# Designing a minibinder against a Rathayibacter ArsR/SmtB family transcription factor

The target, an ArsR/SmtB family transcription factor from Rathayibacter: MTSEPGTPDVPALPPEVLLTQAVLAKKNGEVIRALWGETGMYFGDLKRSVDMTDASLSRCLSTLESAGIVRVSTHLPPGGRRGVSVMYSIDTERFDEVLNGFTLWIKSNHTP

The starting binder, 64 residues long: MSESYKELSYPEKMYRLRDAIQEVMRKKPLSDGELRKIAVYLYFRYVVGGDPNALEEFKKKQLQ

In silico complex, binder last:
């Protein structure tokens, strides 16, 4: 039994629910929508598809990559130019896994 | 209700969200697809958006 003074005593949330919190932040949802159904998008393509600053988009992609929702691959641009293009894509299996964990928790009949 | 929402921790908000959805589920069936959509919708309205009335409005709409 763990509790702190002045804090209401409720069960800790399981890891799958905490992961849902990170994944479903409002701007992360916009990025997921933009990538849905796409084979992959470069940062510039994503930027044109969402309404957020470069810094916010970069944070969203970092968060989603850490959660396994977004995959990052690197490509040489056509023509062999200097620089490496970073392409972002969605792992729809991982996204479904996260949401399934959330909904299973919602269906549970007992609070731990 | 309005004064209690501001004092809720994130886990308390999440359990209230779950309780509201479970209340509806006891009275009408929800498919897994419907549940997913509802769960995401309420998360954004109630937890992220801070609308203290979102859960009661949901229950009212779903049950009458």
């Amino acid at each position: 039994m763990t509790s702190e003074p002045g804090t209401p005593d409720v069960p800790a949330l399981p890891p799958e629910v905490l992961l849902t919190q990170a994944v479903l932040a409002k701007k992360n949802g916009e990025v997921i929508r933009a990538l849905w159904g796409e084979t992959g998008m470069y940062f510039g393509d994503l930027k044109r598809s969402v309404d957020m600053t470069d810094a916010s988009l970069s944070r969203c992609l970092s968060t989603l990559e850490s959660a396994g929702i977004v995959r990052v691959s690197t490509h040489l641009p056509p023509g062999g130019r200097r620089g490496v293009s970073v392409m972002y894509s969605i792992d729809t299996e991982r996204f479904d896994e996260v949401l399934n964990g959330f909904t299973l928790w919602i269906k549970s009949n007992h609070t731990p | 209700m309005s004064e209690s929402y501001k004092e809720l921790s994130y886990p308390e908000k999440m359990y209230r969200l779950r309780d509201a959805i479970q209340e509806v589920m006891r009275k009408k069936p929800l498919s897994d697809g419907e549940l997913r959509k509802i769960a995401v919708y309420l998360y954004f309205r109630y937890v992220v958006g801070g609308d203290p009335n979102a859960l009661e409005e949901f229950k009212k709409k779903q049950l009458q």

The target's site combines an N-terminal loop (Thr7 to Leu13), a helical stretch from Val17 to Lys26, and a helical face from Asp96 to Lys107, followed by Ser108. The binder meets it with its second and third helices.

Every structure and binding effect described here is computed, not measured. Each variant carries substitutions in the binder and is compared with the reference, the best design up to that point.

## Variant 1: positions 11 and 32

With arginine in place of Pro11 and glycine in place of Asp32, the binder scores level with the starting design, which remains the reference. Proline touches only the target's Leu13, while arginine extends along the loop from Val10 to Leu13. Glycine gives up a salt bridge to the target's Lys107. Either both changes matter little or they cancel.

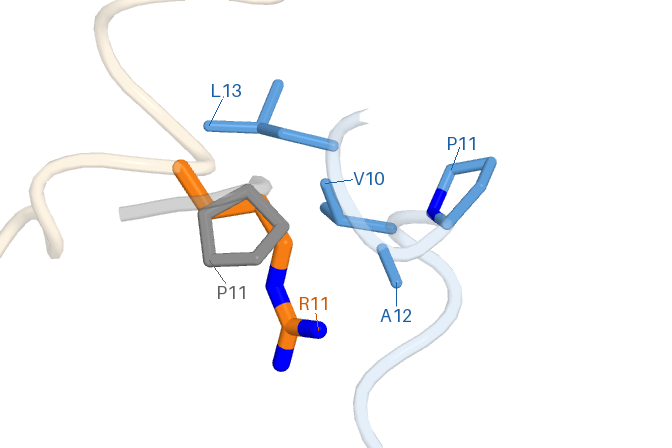
Arginine in place of Pro11 beside target Val10 to Leu13, with the old side chain gray, the new one orange and target residues blue. Throughout, dashed lines are the polar contacts of just the one model drawn; the text goes by what most predictions agree on, which may be fewer bonds.

## Variant 2: positions 11 and 43

Alanine in place of Pro11 and asparagine in place of Tyr43 increase predicted affinity, making this the reference. Both keep their target partners, Leu13 and Leu24 respectively, and the binder's Val48 now reaches target Lys26. Smaller side chains may let the helices settle more comfortably, though neither substitution can be credited alone.

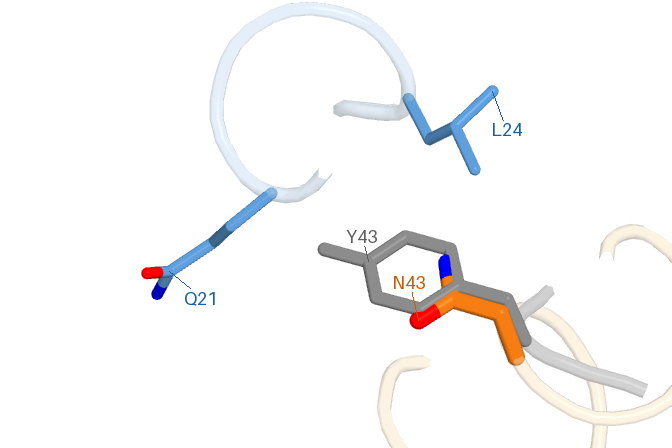
Asparagine in place of Tyr43, with target Gln21 and Leu24.

## Variant 3: positions 25 and 43

Given tyrosine in place of Met25 and tryptophan in place of Asn43, the design scores far below the reference. Flexible methionine rests against the target's Lys107, which tyrosine only grazes. Tryptophan keeps target Leu24 and adds Ala25, but its double ring may be too bulky here.

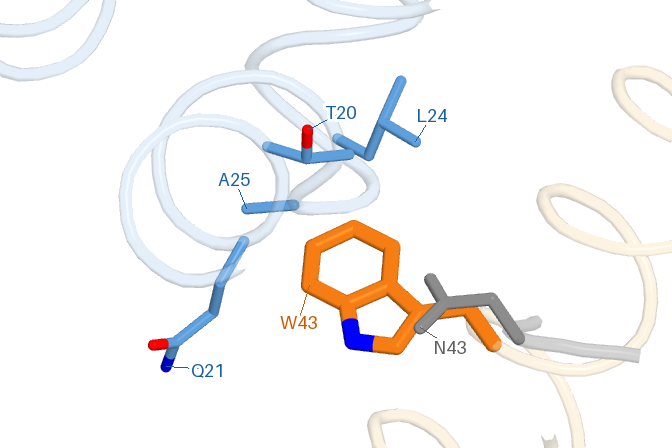
Tryptophan in place of Asn43, with target Thr20, Gln21, Leu24 and Ala25.

## Variant 4: positions 26 and 39

Predicted affinity decreases with alanine in place of Arg26 and leucine in place of Ala39. Position 26 has no lasting target contact either way. Leucine adds target Leu99 to alanine's contact with Phe102, and the binder's Val40 reaches Phe95, but its Met25 loses Lys107. The larger side chain may be shifting the binder out of its fit.

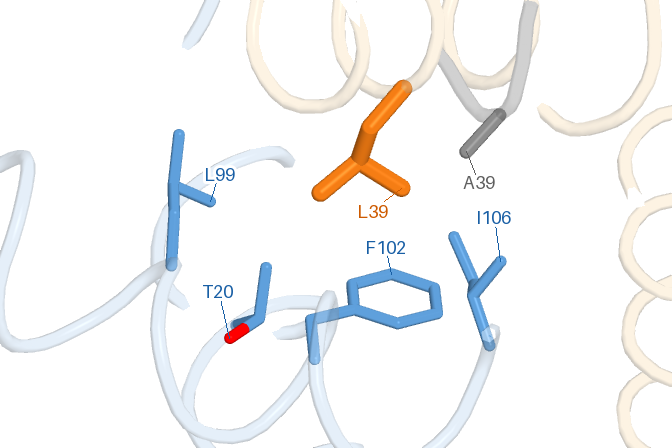
Leucine in place of Ala39, with target Thr20, Leu99, Phe102 and Ile106.

## Variant 5: positions 11 and 36

Leucine in place of Ala11 and glutamine in place of Arg36 leave predicted affinity about unchanged, so neither is kept. Leucine spreads from the target's Leu13 back to Val10. Glutamine retains arginine's packing on target Leu99 but loses its salt bridge to Asp96. New hydrogen bonds from the binder's Tyr10 and Asn43 to target Gln21 may compensate.

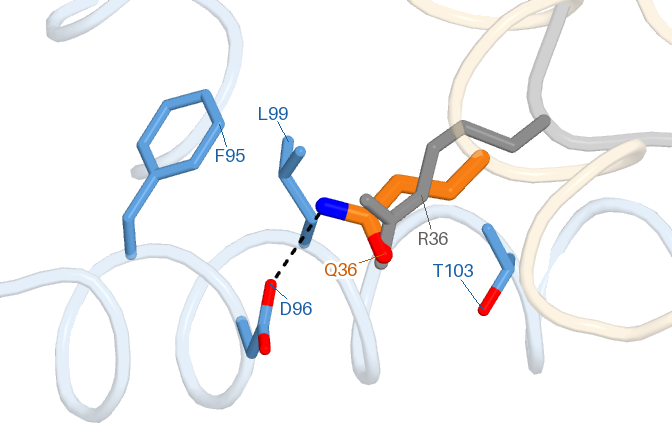
Glutamine in place of Arg36, with target Phe95, Asp96, Leu99 and Thr103.

## Variant 6: positions 17 and 43

The variant with proline in place of Leu17 and aspartate in place of Asn43 underperforms badly in silico. No reliable binding arrangement emerges, so its contacts are unknown. Leu17 only brushes the target's Ile106, but proline lacks the amide hydrogen a helix needs and probably distorts helix 2. Aspartate could also put an unpaired charge beside target Leu24.

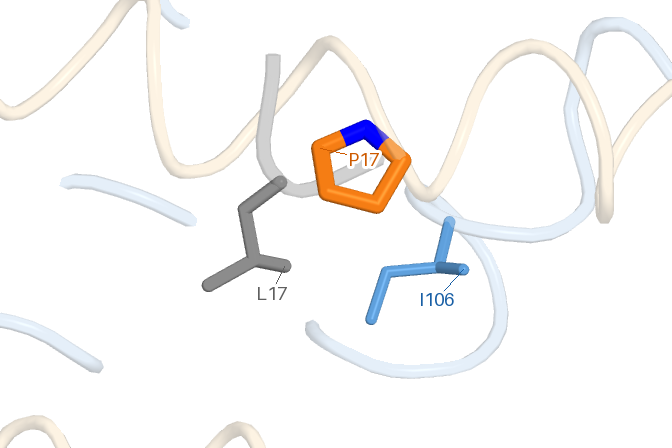
Proline in place of Leu17 near target Ile106, with the variant overlaid on the earlier design's pose.

## Variant 7: positions 18 and 32

Aspartate in place of Arg18, together with glycine in place of Asp32, sharply decreases predicted affinity. The binder's placement is again uncertain. In the reference, Arg18 lies against the target's Trp105 and Ile106 and hydrogen-bonds to Ser108, a reach that short, acidic aspartate is unlikely to match. Since Gly32 is tolerated in variant 1, suspicion falls mainly on position 18.

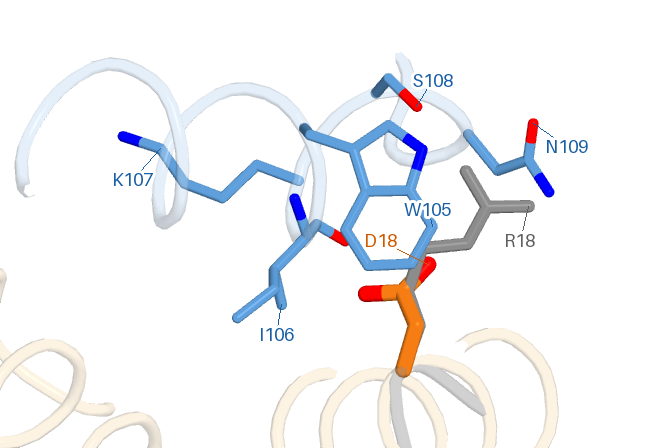
Aspartate in place of Arg18 near target Trp105 to Asn109, with the variant overlaid on the earlier design's pose.

## Variant 8: positions 1 and 43

With asparagine in place of Met1 and histidine in place of Asn43, the design outperforms the reference in silico and replaces it. Histidine keeps the target's Leu24 and also reaches Phe102. The binder's Leu17 joins it on Phe102, and Tyr10 hydrogen-bonds to the backbone of target Gln21. Position 1 makes no persistent contact before or after, so the compact, polar histidine ring is the likelier contributor.

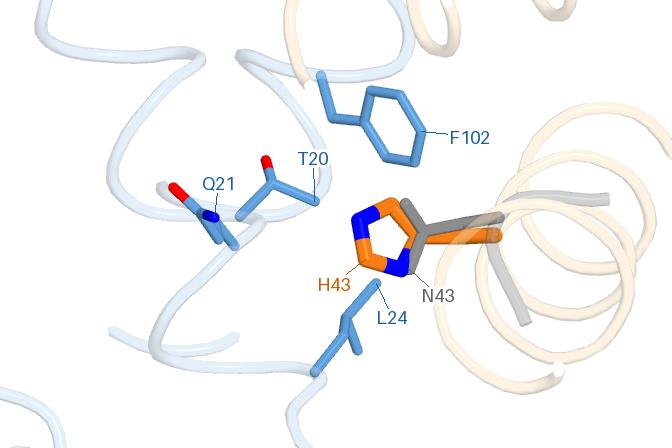
Histidine in place of Asn43, with target Thr20, Gln21, Leu24 and Phe102.

## Variant 9: positions 12 and 18

Glutamine in place of Glu12 and isoleucine in place of Arg18 put the design far below the reference. Position 12 stays against the target's Val10. Isoleucine still packs on target Trp105 and Ile106, but cannot make arginine's hydrogen bonds to the backbone of Trp105 and Ser108. The binder's Tyr10 and Arg36 also lose hydrogen bonds, suggesting that arginine helps position the wider interface.

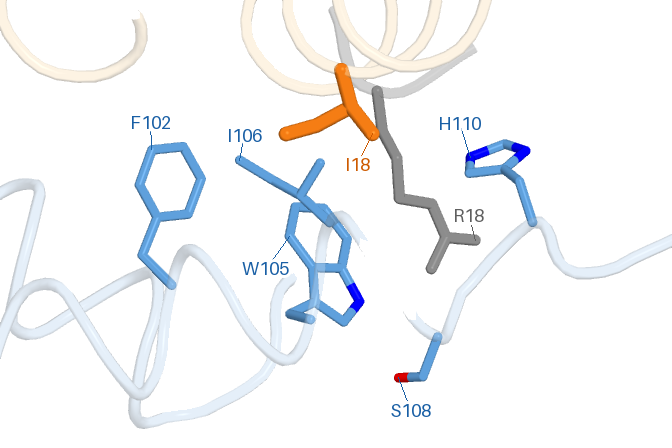
Isoleucine in place of Arg18, with target Phe102, Trp105, Ile106, Ser108 and His110.

## Variant 10: positions 36 and 43

A large decrease in predicted affinity follows tyrosine in place of Arg36 and serine in place of His43. Tyrosine keeps the target's Leu99 but loses the salt bridge and backbone hydrogen bond to Asp96. Serine trades packing on target Leu24 and Phe102 for a hydrogen bond to Gln21. As variant 5 tolerates losing the salt bridge, the lost packing may matter more.

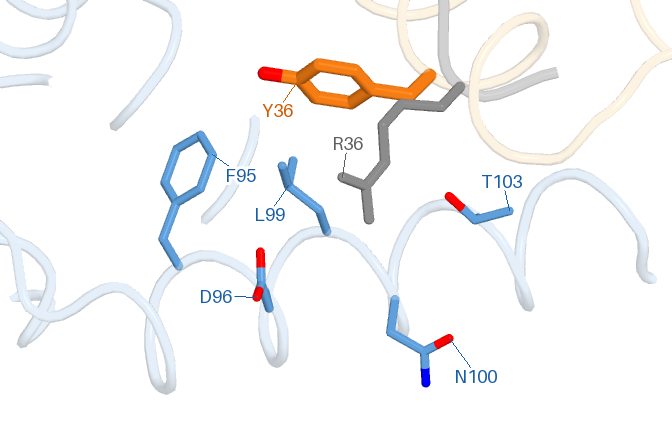
Tyrosine in place of Arg36, with target Phe95, Asp96, Leu99, Asn100 and Thr103.

## Variant 11: positions 21 and 25

With arginine in place of Ile21 and lysine in place of Met25, the binder scores far below the reference. It cannot be placed on the target with confidence. The original residues lie against the target's Ile106 and Lys107 respectively. Positive charges are plausibly unwelcome beside a hydrophobic side chain and a lysine.

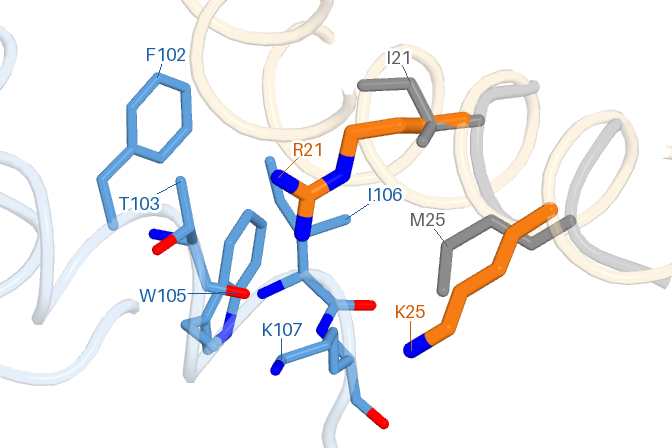
Arginine in place of Ile21 and lysine in place of Met25 near target Ile106 and Lys107, with the variant overlaid on the earlier design's pose.

## Variant 12: positions 35 and 43

Alanine in place of Leu35 and glutamine in place of His43 make the design underperform by a wide margin in silico. Alanine no longer reaches the target's Thr103 and Lys107. Glutamine only skims target Thr20, Gln21, Leu24 and Phe102, and the binder's Arg18 loses its hydrogen bond to Trp105. Looser packing along helix 3 is a likely explanation.

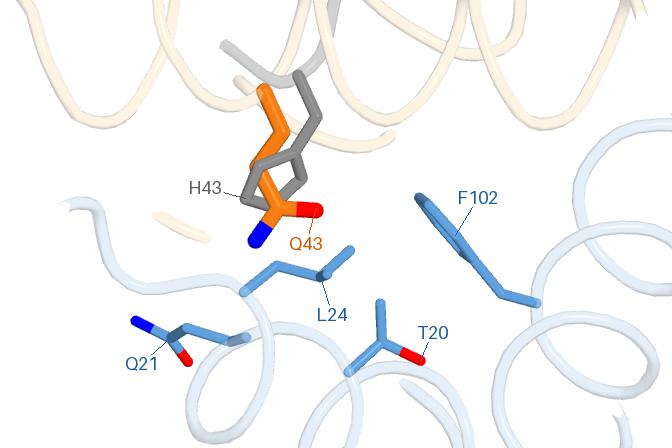
Glutamine in place of His43, with target Thr20, Gln21, Leu24 and Phe102.

## Variant 13: positions 12 and 44

Glutamine in place of Glu12 and asparagine in place of Phe44 score above the reference, and both are carried forward. Glutamine keeps the target's Val10 and hydrogen-bonds to the backbone of Pro8, using an amide that can donate where glutamate cannot. Phe44 has no stable target contact in the outgoing reference, and asparagine just brushes Leu24. The gain may come from the new bond, from shedding an idle hydrophobic ring, or both.

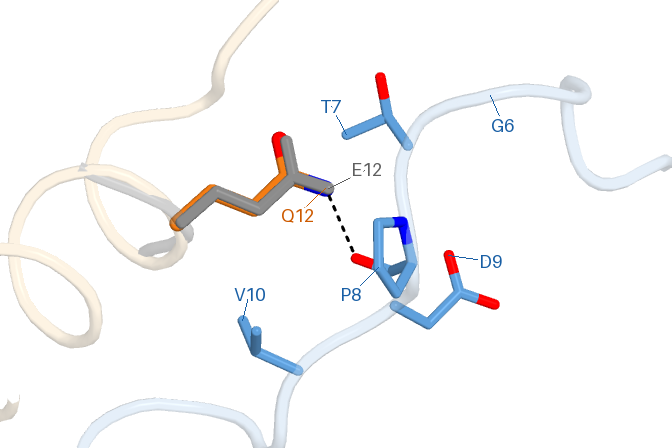
Glutamine in place of Glu12, with target Gly6 to Val10.

## Variant 14: positions 8 and 40

Predicted affinity decreases steeply with tyrosine in place of Leu8 and glycine in place of Val40. Neither residue at position 8 engages the target consistently. Valine packs on target Leu24 and Leu99, whereas glycine hardly meets Leu24, and the binder's Tyr10 and Met14 lose contacts too. Glycine probably leaves a gap and may destabilize helix 3.

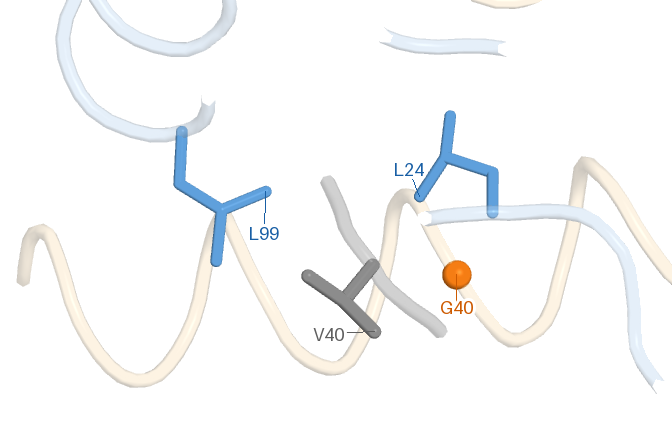
Glycine in place of Val40, with target Leu24 and Leu99.

## Variant 15: positions 18 and 43

Carrying valine in place of Arg18 and isoleucine in place of His43, this variant scores far below the reference. Valine keeps the target's Trp105 and Ile106 and adds His110, but loses the backbone hydrogen bond to Trp105. Isoleucine touches the same target residues as histidine, while the binder's Arg36 loses its salt bridge. As in variant 9, hydrophobic contact alone seems insufficient at position 18.

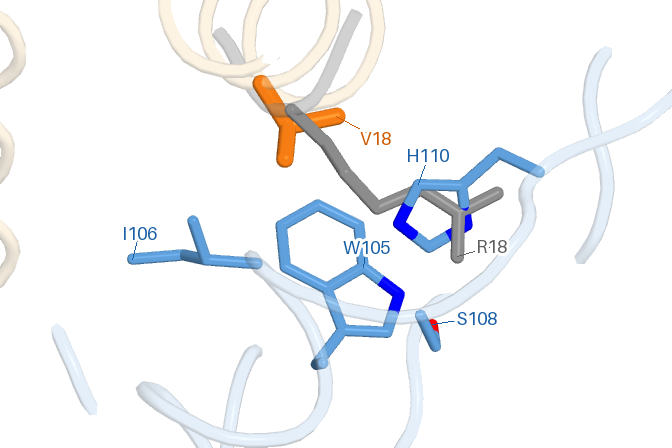
Valine in place of Arg18, with target Trp105, Ile106, Ser108 and His110.

## Variant 16: positions 36 and 40

Phenylalanine in place of Arg36 and serine in place of Val40 greatly decrease predicted affinity. Phenylalanine abandons the target's Asp96 and lies against Val23, Leu24 and Leu99. Serine keeps target Leu24 and hydrogen-bonds to its backbone, but loses Leu99. The binder's Tyr10 and Met14 lose the same contacts as in variant 14, hinting that Val40 helps seat the binder.

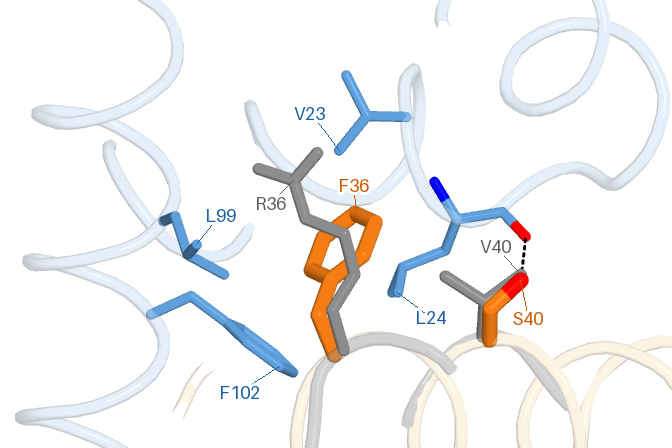
Phenylalanine in place of Arg36 and serine in place of Val40 near target Val23, Leu24, Leu99 and Phe102, with the old binder overlaid on the new pose.

## Variant 17: positions 10 and 18

With leucine in place of Tyr10 and glutamate in place of Arg18, the design underperforms in silico. Leucine keeps the target's Leu13 and Gln21 but loses Leu18 and tyrosine's hydrogen bond to the Gln21 backbone. Glutamate still packs on target Trp105 and Ile106, exchanging the hydrogen bond to Trp105 for one to His110. Its length and polar tip may partly stand in for arginine.

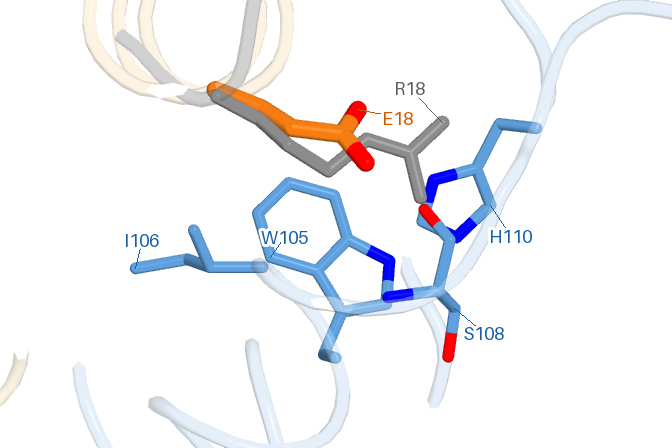
Glutamate in place of Arg18, with target Trp105, Ile106, Ser108 and His110.

## The resulting design

Variant 13 is the best overall, scoring far above the start with a confidently predicted interface. It differs from the start by Asn1, Ala11, Gln12, His43 and Asn44.

Its sequence: NSESYKELSYAQKMYRLRDAIQEVMRKKPLSDGELRKIAVYLHNRYVVGGDPNALEEFKKKQLQ

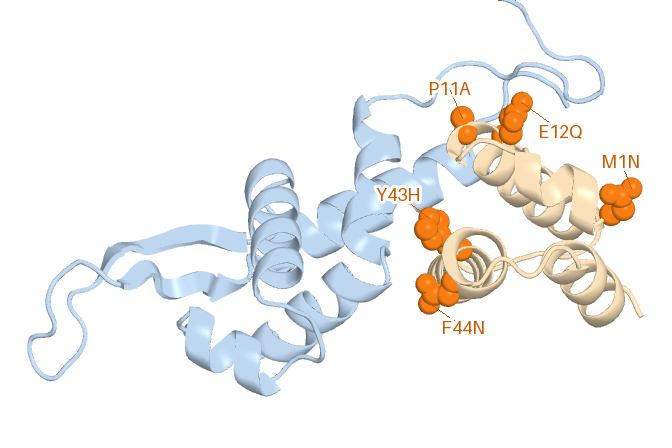
The whole final complex, with the target pale blue, the binder pale orange and side chains that differ from the start as orange spheres.

## What this target wants

Because the substitutions come in pairs, preferences at single positions are inferences. On binder helix 2, the predictions favor Arg18, whose long side chain lies along the target's Trp105 and Ile106 and hydrogen-bonds to the backbone. Around it, the binder's Met14, Tyr15, Leu17, Ile21 and Met25 supply nonpolar packing, and Gln22 bonds to the target backbone. Binder Tyr10 and Gln12 add hydrogen bonds to the backbone of target Gln21 and Pro8. Position 11 tolerates varied side chains.

On helix 3, the predictions favor closely fitted sizes: leucine at 35 against the target's Thr103 and Lys107, alanine at 39 against Phe102, valine at 40 against Leu24 and Leu99, and histidine at 43 against Leu24 and Phe102. A small polar residue suits position 44. The salt bridges from binder Asp32 and Arg36 remain, though each can be lost in a variant that holds level.

The predictions argue against replacing Arg18, putting proline in helix 2, adding positive charge at 21 and 25, and shrinking 35 or 40. Aromatic rings at 25 or 36, leucine at 39 and tryptophan at 43 also appear only in designs that score lower.